# Antibody Fv variants against Shewanella arsenate reductase

The binder covered a surface of Shewanella arsenate reductase formed by a β-strand, the loops at either end of it and neighbouring helices. All structures were modelled, and each mutation's effect on binding was computed rather than measured.

Target sequence: MTFHDFREDGLDKDQLTSWVAMAGWETLFNKRSTSFRNLSDADKSNIDQDKAIELMLAHPTLIKRPVLVAADKVYVGFKEAEYQAWFSL

Starting Fv, numbered sequentially along each chain: VH: QVQLVESGGGVVRPGRSLRLSCAASGFTVYHFSMNWVRQAPGKGLEWVAYIRYATSETYYRDSVKGRFTISRDDSKNTLYLQMNSLRTEDTAVYYCARSNGYINLETLDLINAGVWGLGTTVTVSS VL: DIVMTQSPLSLSVTPGEPASISCRSSQSLQVIPGFYDLDWYLQKPGHSPQLLIYLASRRLSGVPDRFSGSGSGTEYTLKISRVEAEDVGVYYCMQDLQLPITFGQGTKLEIK

This is the structural model for those sequences.
């Protein structure tokens, strides 16, 4: 079981594309982030799967955090503060 | 429609080889972790082999290590199990199984629940 | 390896009566506090296994509400409140928290 911190571990396009295939891009895409609010109006409009992947690669903070990967499942949706407290991060 | 179809089973003598195939439709095999699970006649389920999504990482149960190889061919969207040095205890129905995808821990929803094929039968006998 | 142990291995139940199946793991299946990576499968006669319960207690969409799962740590239970003829088959608990993925031995449910 692994925790992914994109700021330290980097972001792999193949891994992101797999998460999108598993969960759907809308589930992963954080429209509440400062990174989203700072996007241009053109970038914010007409977002589909391919565009969402490109935006998340360019701005990893658009990806909902944290992500835990077990053998057969991917888990998303912890609040970062709770996660850090549980794993002494 | 998400579907997995196994093929390549048969009757062989001990020490021989078989290659099982699992053709996938409705999803991209590369983006999901994939498994082979077997079931001997009248027995329970036994995990055999695993390949991790978006990687070449593979894992095997101890009893098949060194004899079996899981792989995928992305151009054919197909999972394989190469079974060498077969033994009578390898006799089973072999299922191809896609991992469960994603759990949102805020809603507790499971997205893209796992999918199993119908299985292909391997019989190893003298 | 995480060893999964089921009991009983066989049940014979009168239609309309409850059934209960236990599963014990050799170590905790906790993912994070409050969440346990334990799945229940049903294999109906002549079919491949199908998922019923995930995260110990969550019913997959389309699974009747007479099925319920509970447990934490190393002890888990699947209950059927009123057994119906379509519930016959073999029930497996499974952990996929870590490799190797492991199953319980199975519990065969029959109607008497």
């Amino acid at each position: 079981m692994t925790f992914h911190d994109f700021r330290e571990d980097g972001l792999d396009k193949d891994q992101l594309t797999s998460w999108v295939a598993m969960a759907g891009w809308e589930t992963l895409f954080n429209k509440r982030s400062t990174s989203f609010r700072n996007l241009s109006d053109a970038d914010k409009s007409n977002i589909d799967q391919d565009k969402a992947i490109e935006l998340m690669l360019a701005h990893p903070t658009l990806i909902k955090r944290p992500v835990l990967v077990a053998a057969d499942k991917v888990y998303v949706g912890f609040k970062e503060a709770e996660y850090q407290a549980w794993f002494s991060l | 429609q998400v579907q997995l179809v196994e093929s390549g089973g048969g009757v062989v003598r001990p020490g021989r080889s078989l290659r099982l195939s699992c053709a996938a439709s409705g999803f991209t095999v590369y983006h999901f972790s994939m498994n082979w699970v077997r079931q001997a006649p009248g027995k329970g389920l036994e995990w055999v082999a695993y390949i991790r999504y978006a990687t070449s990482e593979t894992y095997y149960r101890d009893s098949v290590k060194g004899r079996f190889t899981i792989s995928r061919d992305d151009s054919k969207n197909t999972l394989y199990l190469q079974m060498n040095s077969l033994r009578t205890e390898d006799t089973a129905v072999y299922y191809c199984a896609r991992s469960n995808g994603y759990i949102n821990l805020e809603t507790l929803d499971l997205i893209n629940a796992g999918v199993w094929g119908l299985g292909t039968t391997v019989t190893v006998s003298s | 390896d995480i060893v999964m142990t089921q009991s009983p291995l066989s049940l014979s139940v009168t239609p309309g009566e409850p059934a209960s199946i236990s599963c014990r793991s050799s170590q905790s299946l906790q993912v994070i506090p409050g969440f346990y990576d334990l799945d229940w499968y049903l294999q109906k006669p002549g079919h491949s296994p199908q998922l019923l319960i995930y995260l110990a207690s969550r019913r997959l969409s389309g699974v009747p509400d007479r099925f319920s799962g509970s447990g934490s740590g190393t002890e888990y239970t699947l209950k059927i409140s009123r057994v119906e003829a379509e519930d016959v088959g073999v029930y497996y608990c499974m952990q996929d928290l870590q490799l190797p993925i492991t199953f319980g031995q199975g519990t065969k449910l029959e109607i008497k």

In the starting model, heavy CDR-H3 paired with the backbone of target V74 and V76, while light D37, D39 and D96 formed salt bridges with target K73.

## Heavy H31Y

Heavy H31 in CDR-H1 lay against target T17, S18 and A21 and hydrogen-bonded to S18. Tyrosine left predicted binding about unchanged. It lost A21 but retained T17 and S18, bonding to the latter through its backbone, which apparently sufficed.

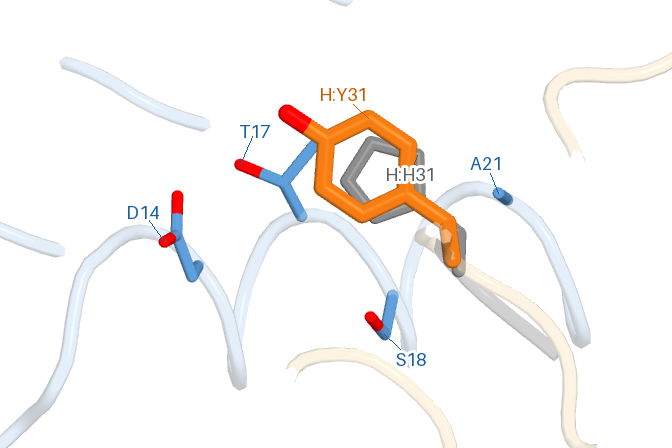
Heavy H31Y beside target T17, S18 and A21, with the old side chain gray, the new one orange and target residues blue. Dashes in these pictures mark polar contacts in a single prediction; the description keeps to bonds found in a majority of the models.

## Light F35L

Light F35 in CDR-L1 had no consistent target contact. Predicted affinity was higher with leucine, making this the best design so far. Light L35 packed against target Y75, suggesting that the smaller, branched side chain fitted better beside that ring.

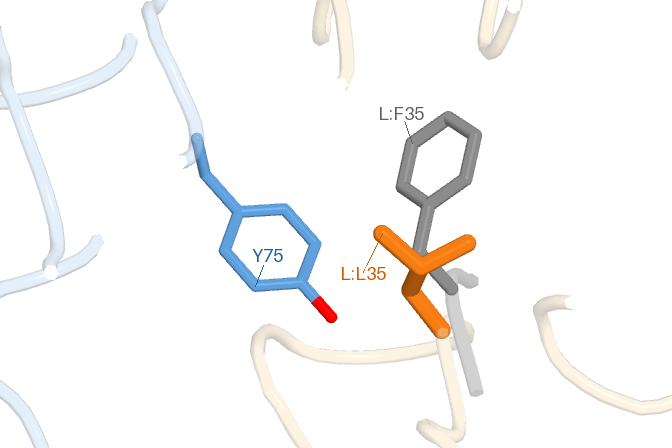
Light F35L beside target Y75.

## Heavy S33N/A54L/I111W

Heavy S33 grazed target A71, heavy A54 contacted D14, and heavy I111 brushed M22 and A23. Together, the mutations were predicted to be very harmful. The asparagine bonded to the A71 backbone, the leucine added Q15 and S18, and the tryptophan met A23. However, heavy Y30 and Y53 lost packing against target D14 and W19, respectively, so the added bulk may have displaced useful neighbours.

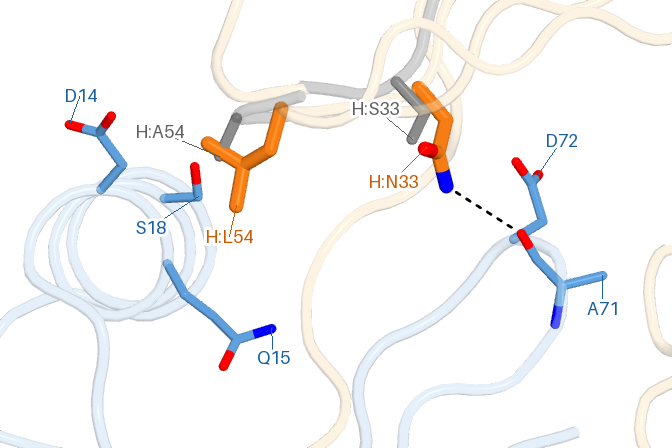
Heavy A54L and S33N with target D14, Q15, S18 and A71.

## Heavy I103Y/E106I and light D96K

In CDR-H3, heavy I103 contacted target K73 and Y75, and heavy E106 touched F78. Light D96 paired with target K73. Predicted binding was sharply reduced, and the variant could not be placed reliably. Repulsion between the new lysine and K73 is plausible, although that mutation was not isolated.

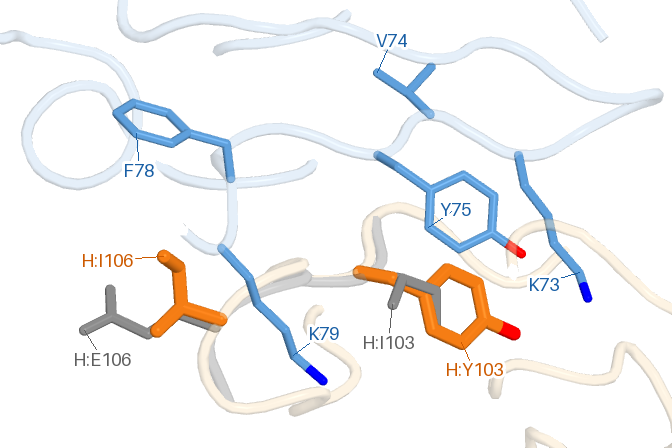
Heavy I103Y/E106I with target K73, Y75 and F78.

## Light L99K

Light L99 in CDR-L3 rested on target A71. Lysine lowered predicted affinity. It only skimmed A71, and heavy Y50 also lost its packing there, suggesting that a long, positive side chain unsettled the fit around this loop.

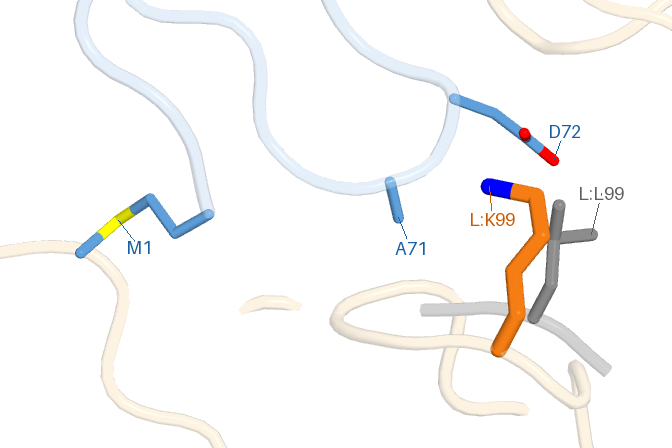
Light L99K near target M1, A71 and D72.

## Heavy E106M and light L99I/I101Y

Heavy E106 touched target F78, light L99 touched A71, and light I101 touched A71 and D72. The combination had much lower predicted affinity. No dependable binding arrangement emerged, leaving the cause unresolved, though tyrosine may have crowded the target loop.

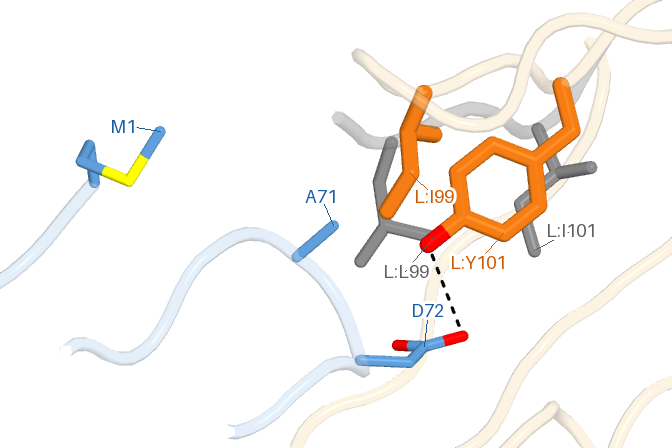
Light L99I/I101Y near target M1, A71 and D72.

## Heavy Y59L and light Q98L/L99F

Heavy Y59 in CDR-H2 made no stable target contact, while light Q98 grazed target A71 and light L99 packed against it. Predicted binding was reduced. The replacements made similar contacts, but heavy Y50 lost its hold on A71, so the cost may have been indirect.

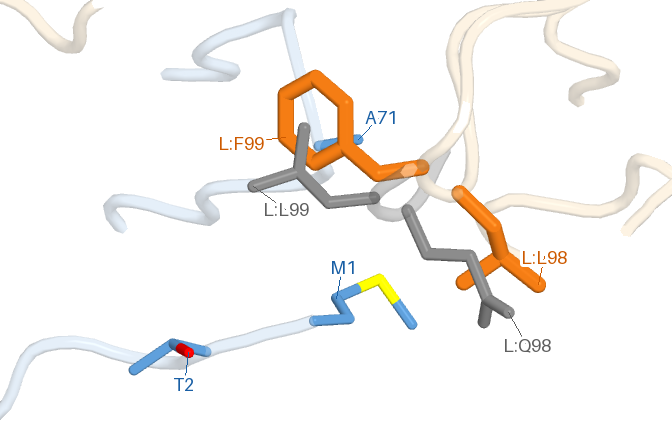
Light Q98L/L99F near target M1, T2 and A71.

## Heavy Y102W/L105N and light L99I

Heavy Y102 contacted target M22, A23, T27 and V76, heavy L105 lay along Y75 to G77, and light L99 met A71. This variant was predicted to be harmful. Tryptophan reached further, to target W19, L28 and V67, asparagine lost packing on Y75 and V76, and isoleucine retained A71. Either crowding or the loss of nonpolar packing could have been responsible.

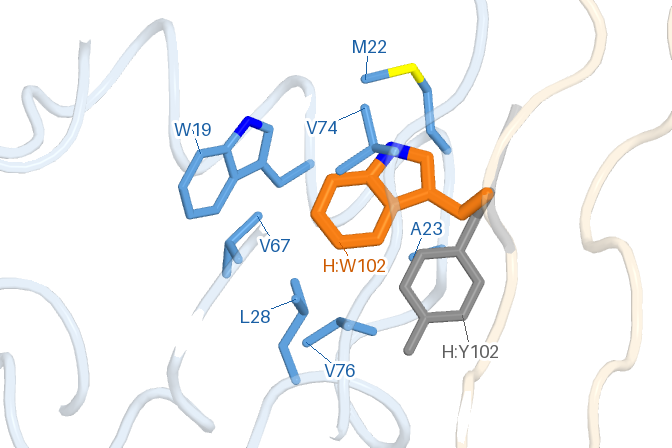
Heavy Y102W among target W19, M22, L28, V67 and V76.

## Heavy Y102F/L105Y/E106D

Heavy Y102 sat between target M22 and V76, with heavy L105 and E106 along Y75 to F78. The mutations were predicted to be harmless, but were not retained. Phenylalanine added target W19, L28 and V74, tyrosine kept the V76 backbone bond, and aspartate made little contact. Backbone bonds to target A71 and D72 were lost elsewhere, perhaps offsetting any gain.

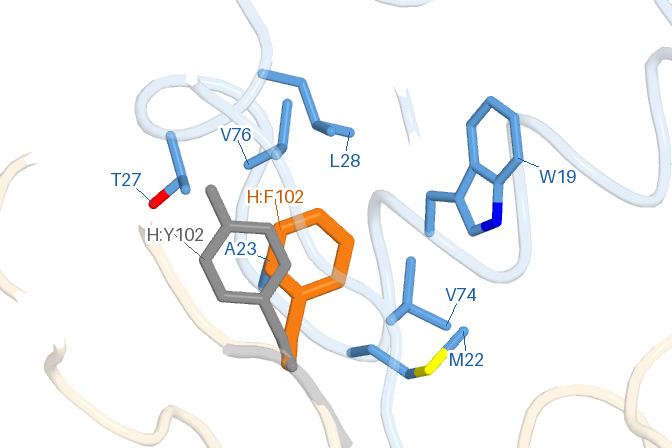
Heavy Y102F among target W19, M22, L28, V74 and V76.

## Heavy S99G/N100T/Y102V

In CDR-H3, heavy S99 touched target D72, heavy N100 hydrogen-bonded to it, and heavy Y102 contacted M22, A23, T27 and V76. Predicted binding improved, and this became the best design so far. Glycine scarcely met D72, threonine kept the D72 bonds and packed against K73, and valine exchanged T27 for V74. Compact residues may have seated the loop better along the strand, but their individual contributions were not separated.

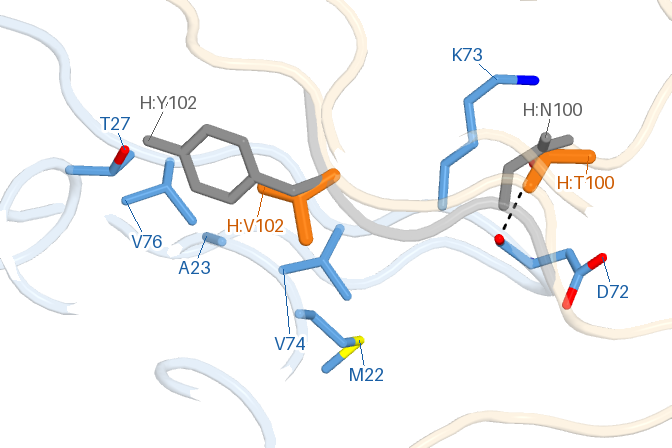
Heavy N100T/Y102V with target M22, A23, D72, K73 and V74.

## Heavy V102W

Heavy V102 nestled among target M22, A23, V74 and V76. With tryptophan, predicted affinity was far lower. The ring added W19 and L28, but heavy Y50 and Y53 lost packing on target A71 and V74, respectively. It was probably too large to fit without shifting its neighbours.

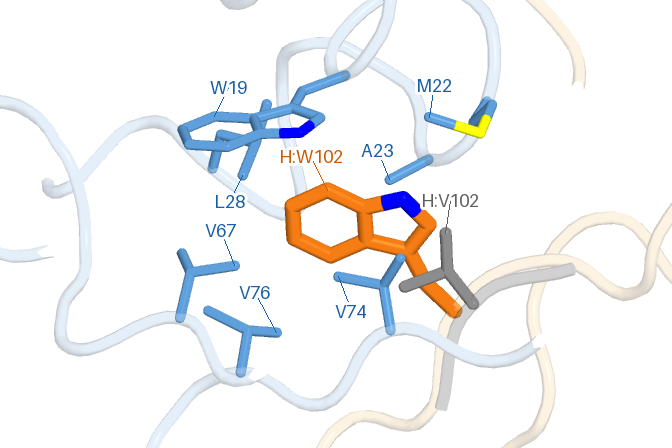
Heavy V102W among target W19, M22, L28, V74 and V76.

## Heavy G101N and light D37F/L99T

Heavy G101 paired with the target V74 backbone, light D37 bonded to K73 and Y75, and light L99 touched A71. Predicted binding fell steeply. Asparagine lost the backbone pairing, phenylalanine offered only packing on A70 and Y75, and threonine lost steady contact. Removing both a strand hydrogen bond and a salt bridge likely contributed.

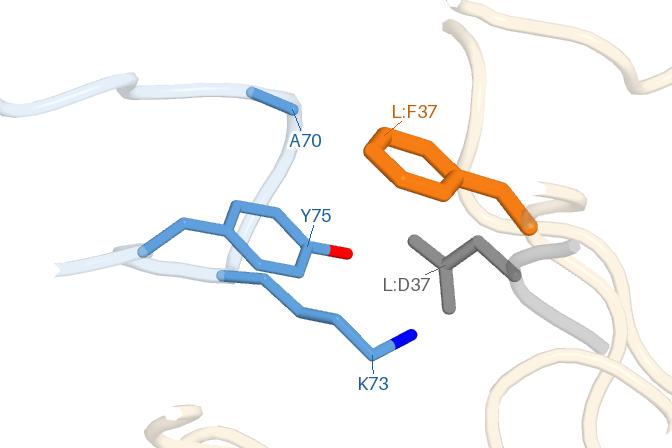
Light D37F with target A70, K73 and Y75.

## Heavy F32W/Y50F/L105I

Heavy F32 contacted target A21 and M22, heavy Y50 bonded to the A71 backbone, and heavy L105 packed against Y75, V76 and F78. The set was predicted to be helpful and became the best design so far. Tryptophan retained M22, phenylalanine covered A71 and D72, and isoleucine lay along V76 to F78. Heavy R52 gained bonds to the target A70 and A71 backbone, possibly outweighing the lost tyrosine bond.

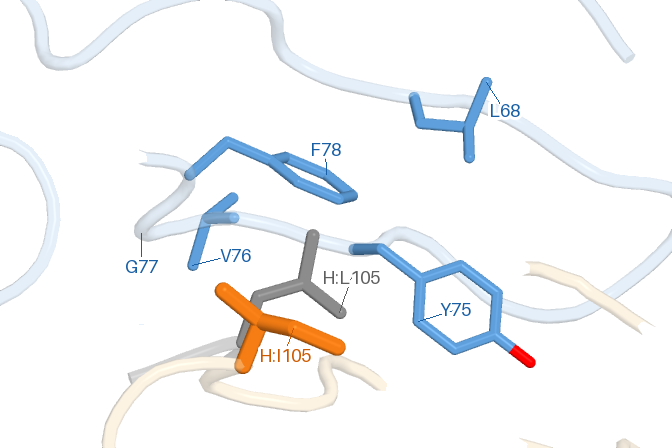
Heavy L105I beside target Y75, V76, G77 and F78.

## Heavy W32Y/F50Y/I105L

Heavy W32 touched target M22, heavy F50 touched A71 and D72, and heavy I105 touched V76 to F78. Predicted affinity was lower after these mutations. The tyrosines bonded to the backbone of target A21 and A71, and leucine regained Y75, but the heavy R52 bonds disappeared. The heavy Y50 hydroxyl may have competed with that arginine for the target loop.

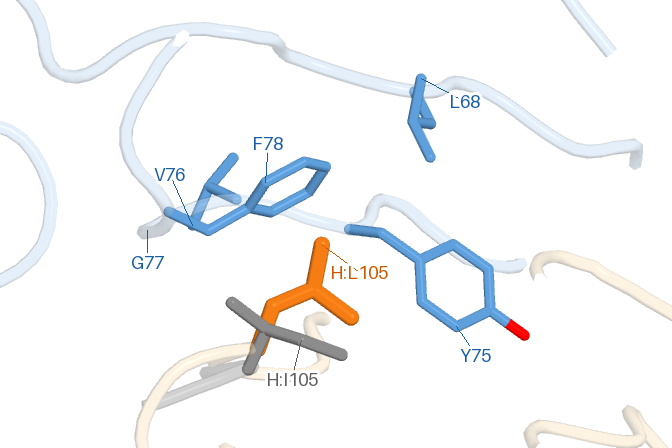
Heavy I105L beside target Y75, V76, G77 and F78.

## Light L99D

Light L99 still rested on target A71. Aspartate was predicted to be harmless and was not carried forward. It kept the A71 contact, although heavy F50 lost its packing. Given the lysine result, this position seemed to tolerate a short acid better than a long base.

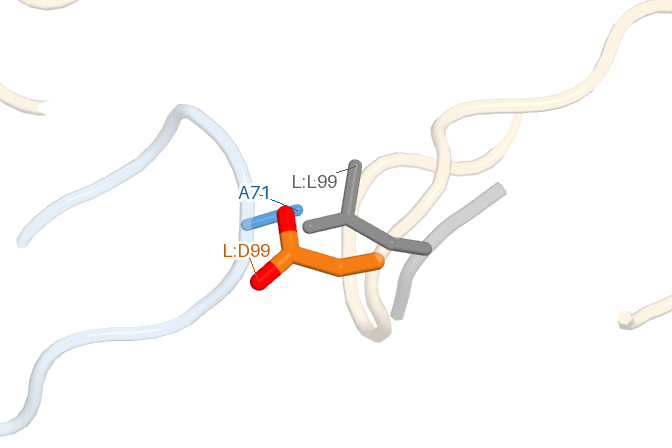
Light L99D beside target A71.

## Heavy G101E

Heavy G101 shared a backbone hydrogen bond with target V74. Predicted binding was essentially unchanged with glutamate, so glycine stayed. Glutamate preserved that bond and added a salt bridge to target K73, but heavy V102 lost contact with V74 and V76, perhaps cancelling the benefit.

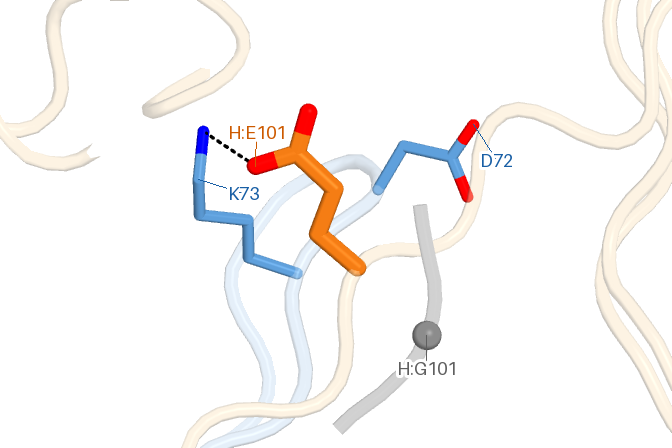
Heavy G101E beside target D72 and K73.

## Heavy G99S and light D37Y/D96A

Heavy G99 lightly touched target D72, while light D37 and D96 both formed salt bridges with K73. Predicted binding was greatly reduced, with no trustworthy model of the complex. Removing these acidic partners of K73 is the likeliest explanation, though neither was tested alone.

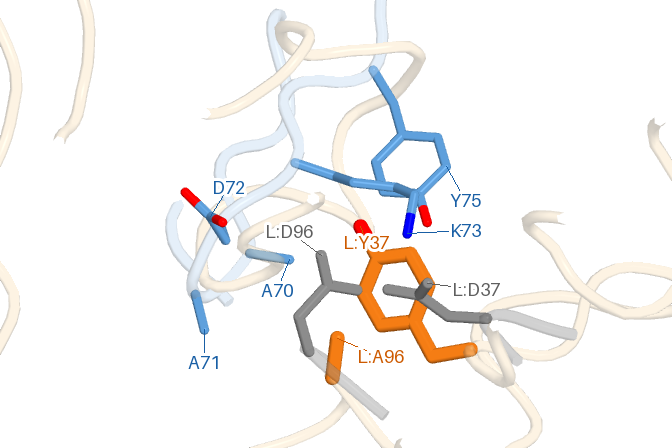
Light D37Y/D96A laid onto the earlier design's pose, with target A71, D72, K73 and Y75.

## Light F35L and heavy F32W/Y50F/S99G/N100T/Y102V/L105I

The best design overall carried these mutations. Its predicted affinity was far higher than that of the start, and its interface was modelled with moderate confidence.

Final Fv: VH: QVQLVESGGGVVRPGRSLRLSCAASGFTVYHWSMNWVRQAPGKGLEWVAFIRYATSETYYRDSVKGRFTISRDDSKNTLYLQMNSLRTEDTAVYYCARGTGVINIETLDLINAGVWGLGTTVTVSS VL: DIVMTQSPLSLSVTPGEPASISCRSSQSLQVIPGLYDLDWYLQKPGHSPQLLIYLASRRLSGVPDRFSGSGSGTEYTLKISRVEAEDVGVYYCMQDLQLPITFGQGTKLEIK

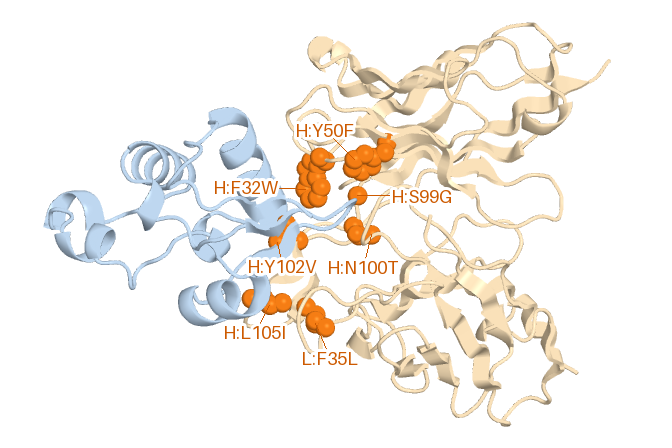
The final complex, with the target pale blue, the binder pale orange and side chains that differ from the start as orange spheres.

The predictions favor a binder that pairs the backbone of heavy 101, 103 and 105 with target V74 and V76, and surrounds target K73 with aspartates at light 37, 39 and 96. Heavy Y30, H31 and Y53 supply ring packing and hydrogen bonds along the neighbouring helix.

They also favor modest nonpolar side chains: leucine at light 35 and, as parts of combined mutations, valine at heavy 102 and isoleucine at heavy 105. Those combinations also placed small residues at heavy 99 and 100, tryptophan at heavy 32 and phenylalanine at heavy 50, with heavy R52 bonding to the target loop.

The predictions argue against tryptophan at heavy 102, lysine at light 99, and combinations that remove acids around target K73. Added contacts were no guarantee of better predicted binding, particularly when bulky residues gained them at their neighbours' expense.